The target is a bacterial acyl carrier protein, a small helical protein of the kind that carries growing acyl chains during biosynthesis. The site spans short helices and their neighboring loops, mixing hydrophobic side chains with acidic ones. The binder is a 113-residue nanobody, numbered sequentially rather than by an antibody scheme. All structures and outcomes here are computed, not measured.

Target sequence: MPTEDKLKKIFAEALGIPHGIVDDNLKYAELAEWDSVAHMTLIAAIEEAFDIMMDAEDVIEMSSFVRAKQIVAKYHQ

Starting nanobody: QVQLQESGGGLVQAGGSLRLSCAASGNTSGLALAGWYRQAPGKEREFVAAILGDDRTNYADSVKGRFTISRDNAKNTVYLQMNSLKPEDTAVYYCASSPLIYWGQGTQVTVSS

In silico complex, binder last:
Amino acid sequence: MPTEDKLKKIFAEALGIPHGIVDDNLKYAELAEWDSVAHMTLIAAIEEAFDIMMDAEDVIEMSSFVRAKQIVAKYHQ
Amino acid sequence: QVQLQESGGGLVQAGGSLRLSCAASGNTSGLALAGWYRQAPGKEREFVAAILGDDRTNYADSVKGRFTISRDNAKNTVYLQMNSLKPEDTAVYYCASSPLIYWGQGTQVTVSS
């Protein structure tokens, strides 16, 4: 499964939102389902799915789906 | 909504120590992700330290071994212990939370040689 499609599924499941709204316009500040508790759930799901452990700086800076793609790419070749 | 208030800044001699505090109010679940950033005159704001709800931490290379971030959940407060301060640590220090959505007003740290 392509990395972007895998990440979309993780976002949809972790945030409890439809797959169709997970795109480059999805931002933490603009989505009520994406609060700080949901963020840590999302992080845990990403780390499990990609078998990675992200630095705290990367986690706190993951404020959008675009940023999530960029950050995960740093860890998953 | 989360309000963040930094305190503990001031003037200190090189080699000295300061402890910054970032107190949260409002919807306090926002301190599950907290970080410190700093901005020196004429420079871009830069990352200093972060702490997550699982207590994972990381630091900018320039402060590793000298600064320690910590959290007191009972007080809804995040701290930055700054030791062995250098003139290049002079900056306004900002607390941030909730993937960079909430920011404090900043506290000035001035390190004199």

## Trial 1: Arg56Tyr

The Arg56Tyr variant is predicted to lose much of its affinity for the target. In CDR2 of the starting binder, Arg56 forms a salt bridge with target Glu47, rests against target Met53 and hydrogen-bonds to the backbone of target Met54. Tyrosine has no positive charge to pair with the glutamate, and the variant cannot be placed reliably on the target. Arg56 stays.

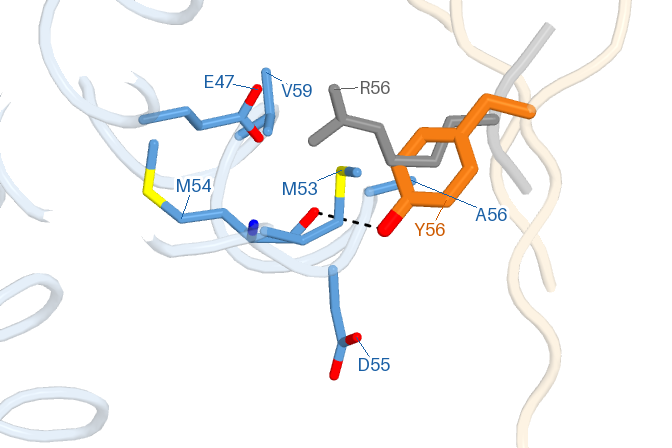
Arg56Tyr near target Glu47, Met53 and Met54, with the old side chain gray, the new one orange and target residues blue. In every panel, a dashed line is a polar contact in that particular model; only those that persist from model to model count as bonds in the text.

## Trial 2: Leu100Gly + Ile101Leu

Per the model, Leu100Gly + Ile101Leu probably lowers affinity. In CDR3, Leu100 lies against target Ile60 and Glu61, and Ile101 against target Tyr28 and Ala29. Glycine keeps no consistent contact, and the new leucine only grazes Tyr28. Binder Leu33 also slips off target Ser36 and Met40. Lost hydrophobic packing is a likely cause, though the mutations cannot be judged separately. Neither is kept.

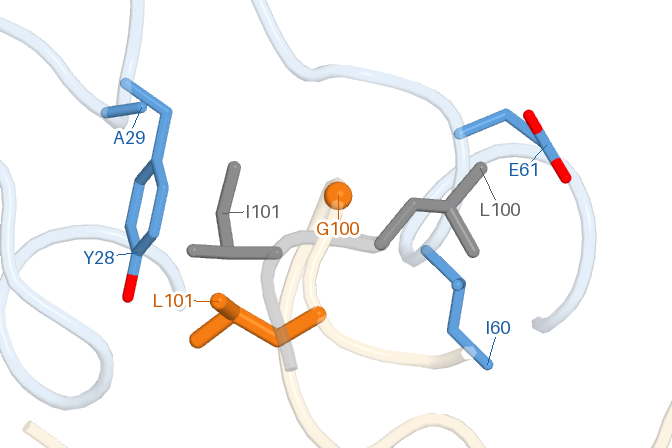
Leu100Gly + Ile101Leu beside target Tyr28, Ala29, Ile60 and Glu61.

## Trial 3: Ala50Leu + Arg56Phe

In this binder, Ala50Leu + Arg56Phe is expected to reduce binding sharply. Ala50 in CDR2 sits against target Ala56, where leucine may be too bulky, and phenylalanine cannot form the salt bridge to target Glu47. No dependable pose emerges. Losing the arginine could explain this alone, so the discarded pair says little about position 50.

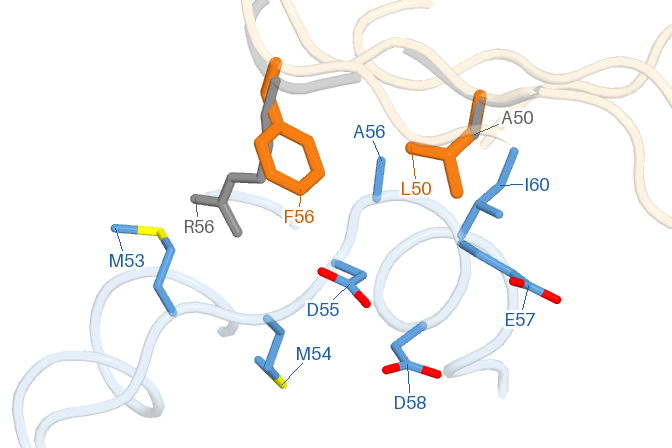
Ala50Leu + Arg56Phe, laid onto the earlier design's pose, near target Met53, Met54, Ala56 and Glu57.

## Trial 4: Arg56Gly

For the binder carrying Arg56Gly, predicted association is disfavored relative to the best design so far. The drop is clear, though smaller than with tyrosine, and the pose is again uncertain. Glycine adds no bulk, which suggests that losing the arginine's interactions with target Glu47, Met53 and Met54 is costly even without crowding. It is not adopted.

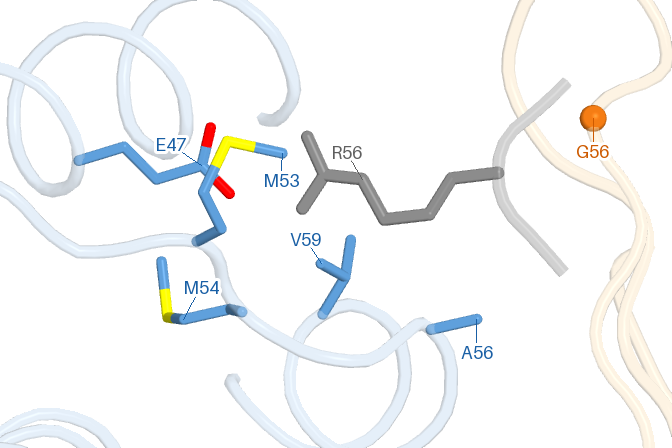
Arg56Gly near target Glu47, Met53 and Met54.

## Trial 5: Ser29Leu

With Ser29Leu, the binder's modelled hold on the target is essentially unchanged. Ser29 in CDR1 only brushes target Ser36, and leucine does the same. The larger hydrophobic side chain apparently finds nothing to cover at this edge of the site, and the starting design stands.

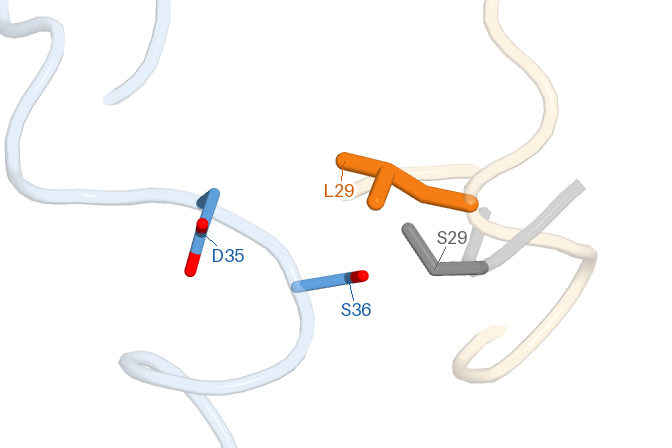
Ser29Leu beside target Asp35 and Ser36.

## Trial 6: Ser29Asn + Ile101Glu

Ser29Asn + Ile101Glu is predicted to help binding. The glancing contact at binder position 29 becomes a backbone hydrogen bond to target Ser36. Glu101 lies against target Tyr28 and Ala29 as isoleucine did, plausibly using its methylene groups while its charge stays in water. The hydrogen bond may contribute, but neither mutation is tested alone. Both are carried forward.

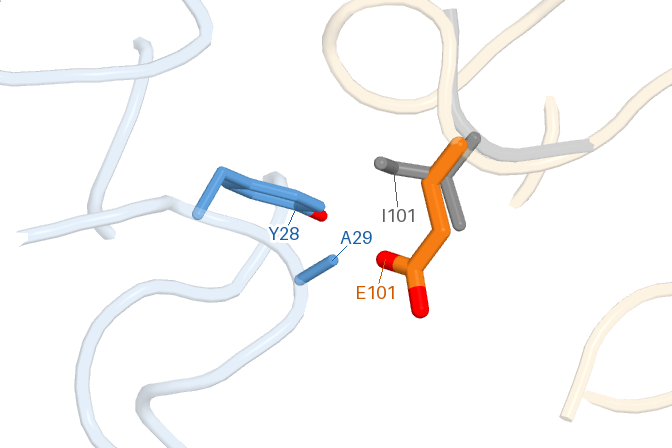
Ile101Glu beside target Tyr28 and Ala29.

## Trial 7: Leu52Tyr + Ser98Phe + Glu101Val

The Leu52Tyr + Ser98Phe + Glu101Val variant is expected to lose affinity heavily. Leu52 in CDR2 fits against target Met40, Ala56 and Val59, while binder Ser98 and Glu101 both meet target Tyr28. Aromatic rings may overfill these spaces, but with no trustworthy pose the cause remains open. All three are dropped.

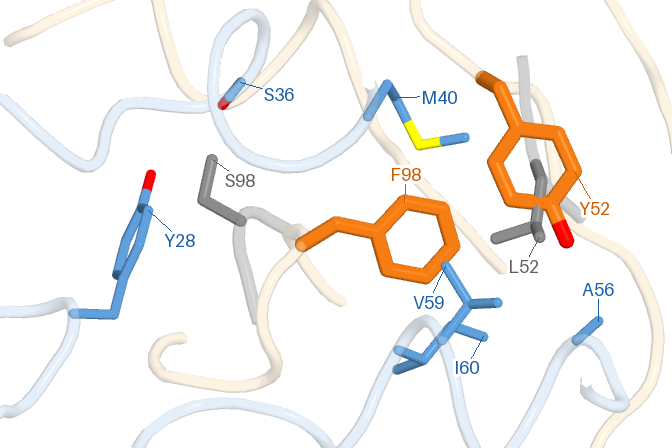
Leu52Tyr and Ser98Phe near target Tyr28, Met40, Ala56 and Val59.

## Trial 8: Leu33Ile + Leu52Thr + Ser98Ala

Per the model, Leu33Ile + Leu52Thr + Ser98Ala probably weakens affinity. In CDR1, Ile33 keeps target Met40 and Val59 but trades His39 for Ile60. The shorter, more polar Thr52 retains target Ala56 and loses Met40 and Val59. Ala98 shifts from target Tyr28 to Ile60. Binder Leu100 gains a backbone hydrogen bond with target Ile60, while binder Asn58 lets go of target Glu57. Thinner cover of the hydrophobic patch is one plausible reason, and the set is not kept.

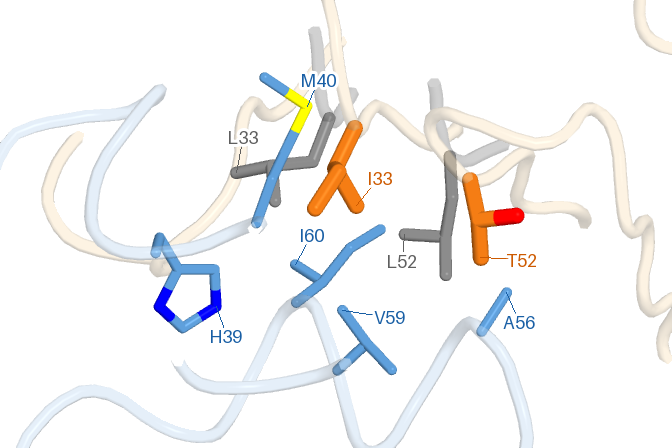
Leu33Ile and Leu52Thr near target His39, Met40, Ala56, Val59 and Ile60.

## Trial 9: Pro99Phe + Leu100Pro

In this binder, Pro99Phe + Leu100Pro greatly reduces predicted binding. Phe99 keeps the proline's contacts with target Tyr28, His39 and Ser63, reaches Trp34 and Ser36, and forms a backbone hydrogen bond with Ser36. Pro100, however, abandons target Ile60 and Glu61 and only skims Tyr28, while binder Ser98 and Glu101 lose that tyrosine. Moving the proline probably reshapes CDR3, so gains at one residue come with losses around it. The pair is set aside.

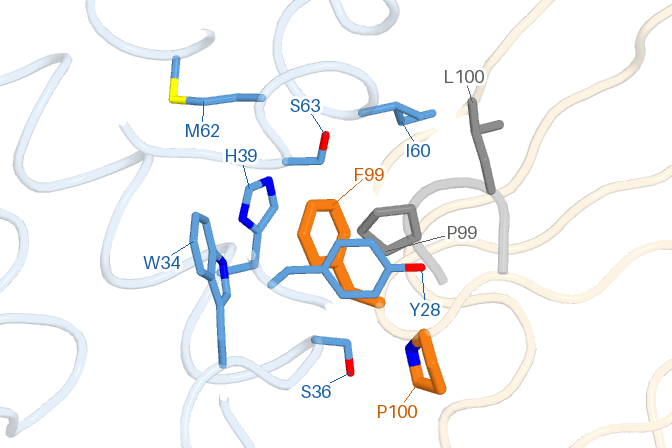
Pro99Phe + Leu100Pro, with the old binder laid onto the new pose, near target Tyr28, Trp34, Ser36, His39 and Ile60.

## Trial 10: Arg56Lys

For the binder carrying Arg56Lys, computed association is strongly disfavored against the best design so far. Lysine preserves the charge, yet yields no reliable pose. Arginine's longer reach and flat guanidinium group, which donates hydrogen bonds in several directions, may be what lets it engage target Glu47 and the Met54 backbone together. Arginine is retained.

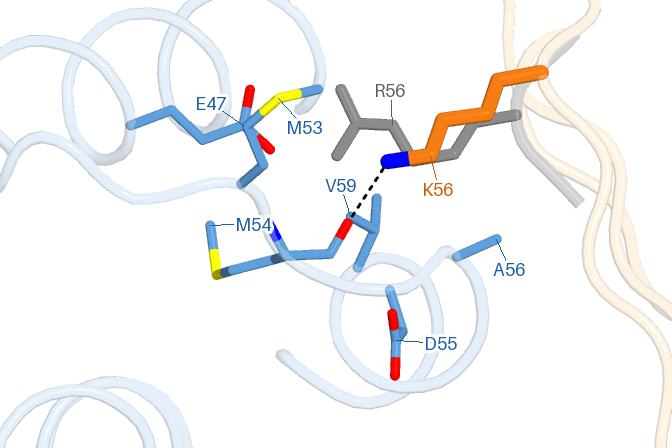
Arg56Lys near target Glu47, Met53 and Met54.

## Trial 11: Arg56Ile

With Arg56Ile, the predicted hold on the target loosens greatly. Isoleucine could in principle pack against target Met53, but its side chain offers neither a salt bridge nor a hydrogen bond, and the model finds no convincing placement. Hydrophobicity seems no substitute for the arginine, which remains.

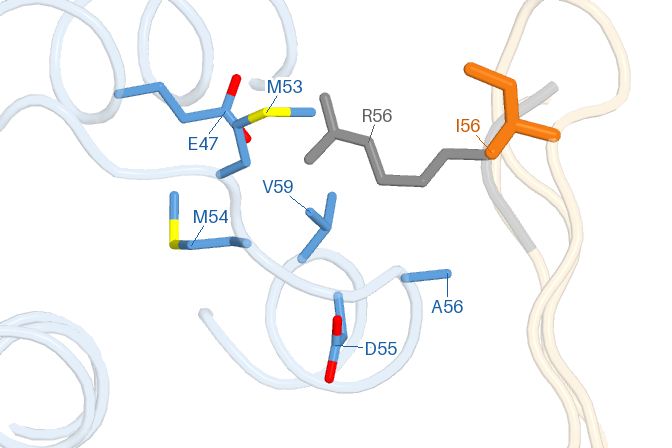
Arg56Ile near target Glu47, Met53 and Met54.

## Trial 12: Ala32Leu

Ala32Leu is predicted to help binding. Ala32 in CDR1 makes no lasting contact, whereas leucine reaches target Ser36, Val37 and Met40. As the only mutation, it earns the credit, probably by covering nonpolar helix surface that alanine is too short to reach. This becomes the best design so far.

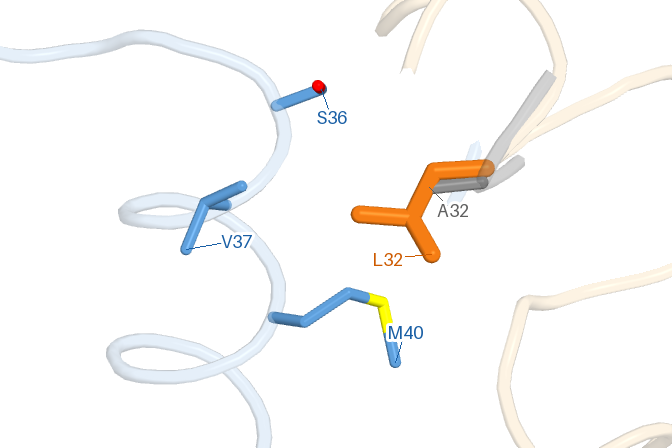
Ala32Leu beside target Ser36, Val37 and Met40.

## Trial 13: Gly35Trp + Leu52Val

The Gly35Trp + Leu52Val variant is predicted to suffer a large loss of affinity. Gly35 in CDR1 lies just within reach of target Ile60, perhaps leaving no room for tryptophan. Valine shortens the side chain that spans target Met40, Ala56 and Val59. Either could matter, and without a credible pose they cannot be separated. Neither goes forward.

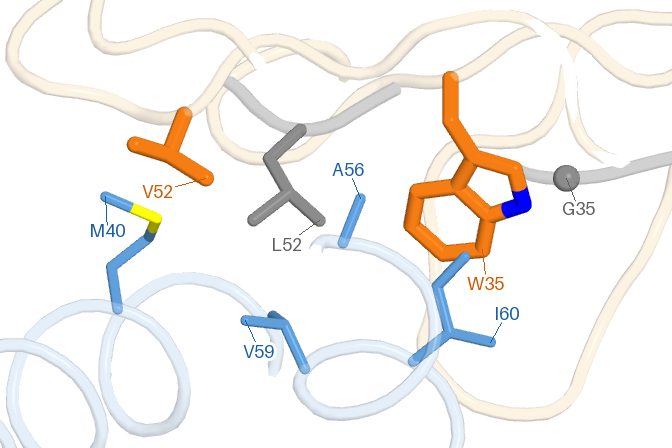
Gly35Trp + Leu52Val near target Met40, Ala56, Val59 and Ile60.

## Trial 14: Asp54Leu

Per the model, Asp54Leu probably lowers affinity. Asp54 in CDR2 has only marginal contact with target Met40, and leucine makes no stable contact at all. Elsewhere, binder Leu32 loses target Ser36 and Val37, and binder Leu33 loses Ser36, although binder Asn58 gains a hydrogen bond to target Glu57. The local contacts do not explain this shift. Aspartate may help shape the loop, and it stays.

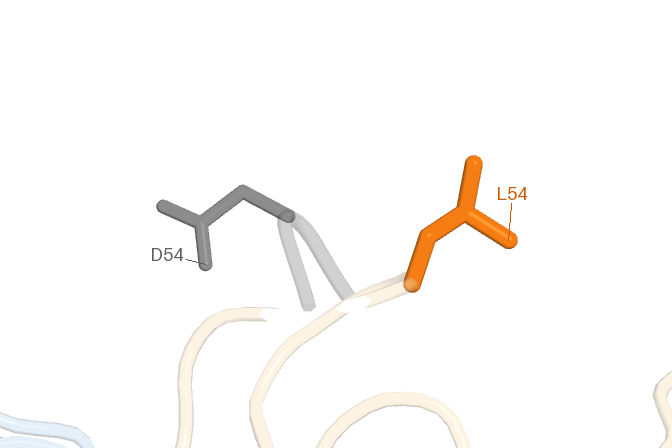
Asp54Leu, with the old binder laid onto the new pose and no target residue close enough to be drawn.

## Trial 15: Leu32Tyr + Leu33His + Gly35Asn

In this binder, Leu32Tyr + Leu33His + Gly35Asn is expected to reduce binding severely. The two leucines cover target Ser36, Val37, His39, Met40, Val59 and Ile60. Replacing them with more polar rings, while enlarging binder Gly35, plausibly spoils the fit to this largely nonpolar surface. The pose is unresolved, no single mutation can be blamed, and none is kept.

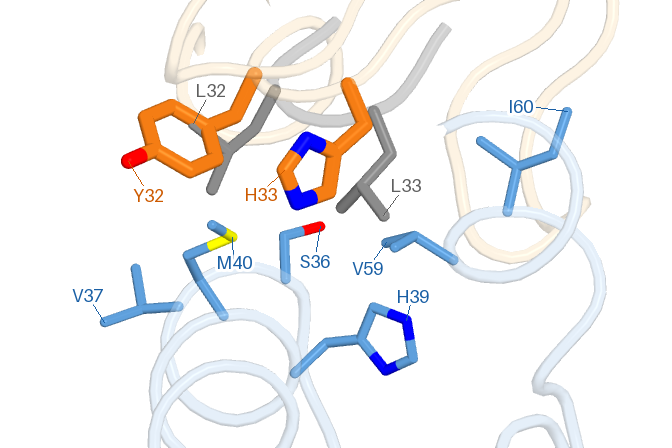
Leu32Tyr and Leu33His near target Ser36, Val37, His39, Met40, Val59 and Ile60.

## Trial 16: Leu52Ile + Gly53Pro + Asn58Ser

For the binder carrying Leu52Ile + Gly53Pro + Asn58Ser, predicted association is favored over the best design so far. Within CDR2, Ile52 keeps target Ala56 and Val59. It releases Met40, as does binder Leu32, but Pro53 now rests on that methionine, where glycine had no regular contact. Ser58 preserves the packing and backbone hydrogen bond with target Ala56 while giving up those with Glu57. Proline may also stiffen the loop, though the gain belongs to the combination. All three are kept.

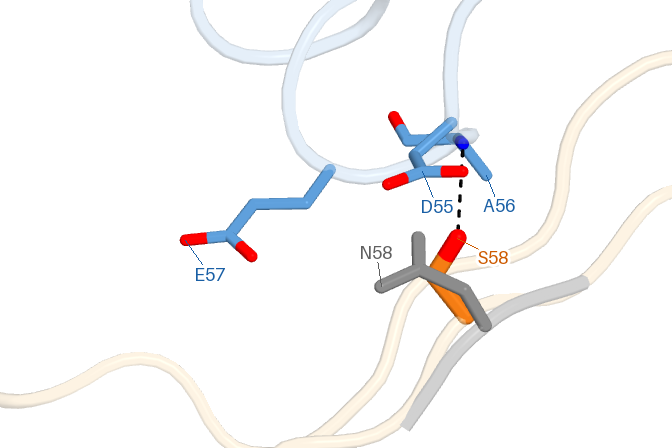
Asn58Ser beside target Asp55, Ala56 and Glu57.

## What this target wants

The overall best design carries Ser29Asn + Ala32Leu + Leu52Ile + Gly53Pro + Asn58Ser + Ile101Glu. It is predicted to bind far better than the starting nanobody, with a confidently modelled interface.

Final nanobody: QVQLQESGGGLVQAGGSLRLSCAASGNTNGLLLAGWYRQAPGKEREFVAAIIPDDRTSYADSVKGRFTISRDNAKNTVYLQMNSLKPEDTAVYYCASSPLEYWGQGTQVTVSS

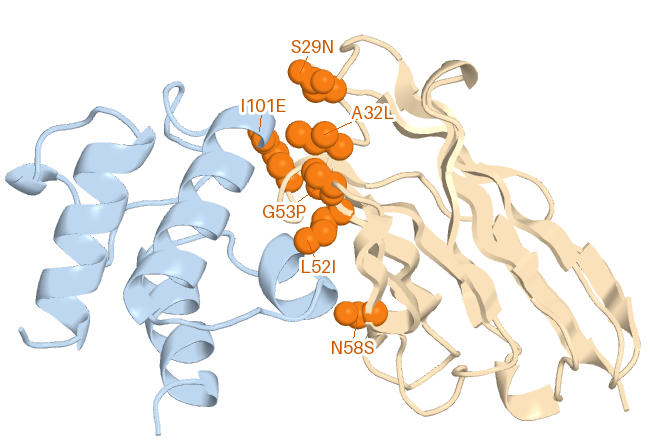
The final complex, with the target pale blue, the binder pale orange and side chains that differ from the start as orange spheres.

The predictions most clearly favor arginine at binder position 56, engaging target Glu47, Met53 and the Met54 backbone. Every replacement tried fares worse, including lysine.

They also favor aliphatic cover of the target's hydrophobic patch: binder Leu32 on Ser36 and Val37, Leu33 on His39, Met40 and Ile60, and Ile52 with Pro53 across Ala56, Val59 and Met40. Binder Ser58 supplies a backbone hydrogen bond to target Ala56. In CDR3, the favored arrangement has Ser98, Pro99 and Glu101 around target Tyr28, with Leu100 on target Ile60 and Glu61. Framework Tyr37 hydrogen-bonds to target Glu61 and framework Phe47 lies against target Glu57, though neither is varied.

Beyond keeping Arg56, the predictions argue for keeping Asp54 and against adding hydrophobic side chains where they reach no target surface. On the weaker evidence of combined mutations, they also disfavor bulk at binder positions 35 and 50, aromatic rings at 32, 33 and 52, shorter side chains at 52, and glycine or proline in place of Leu100.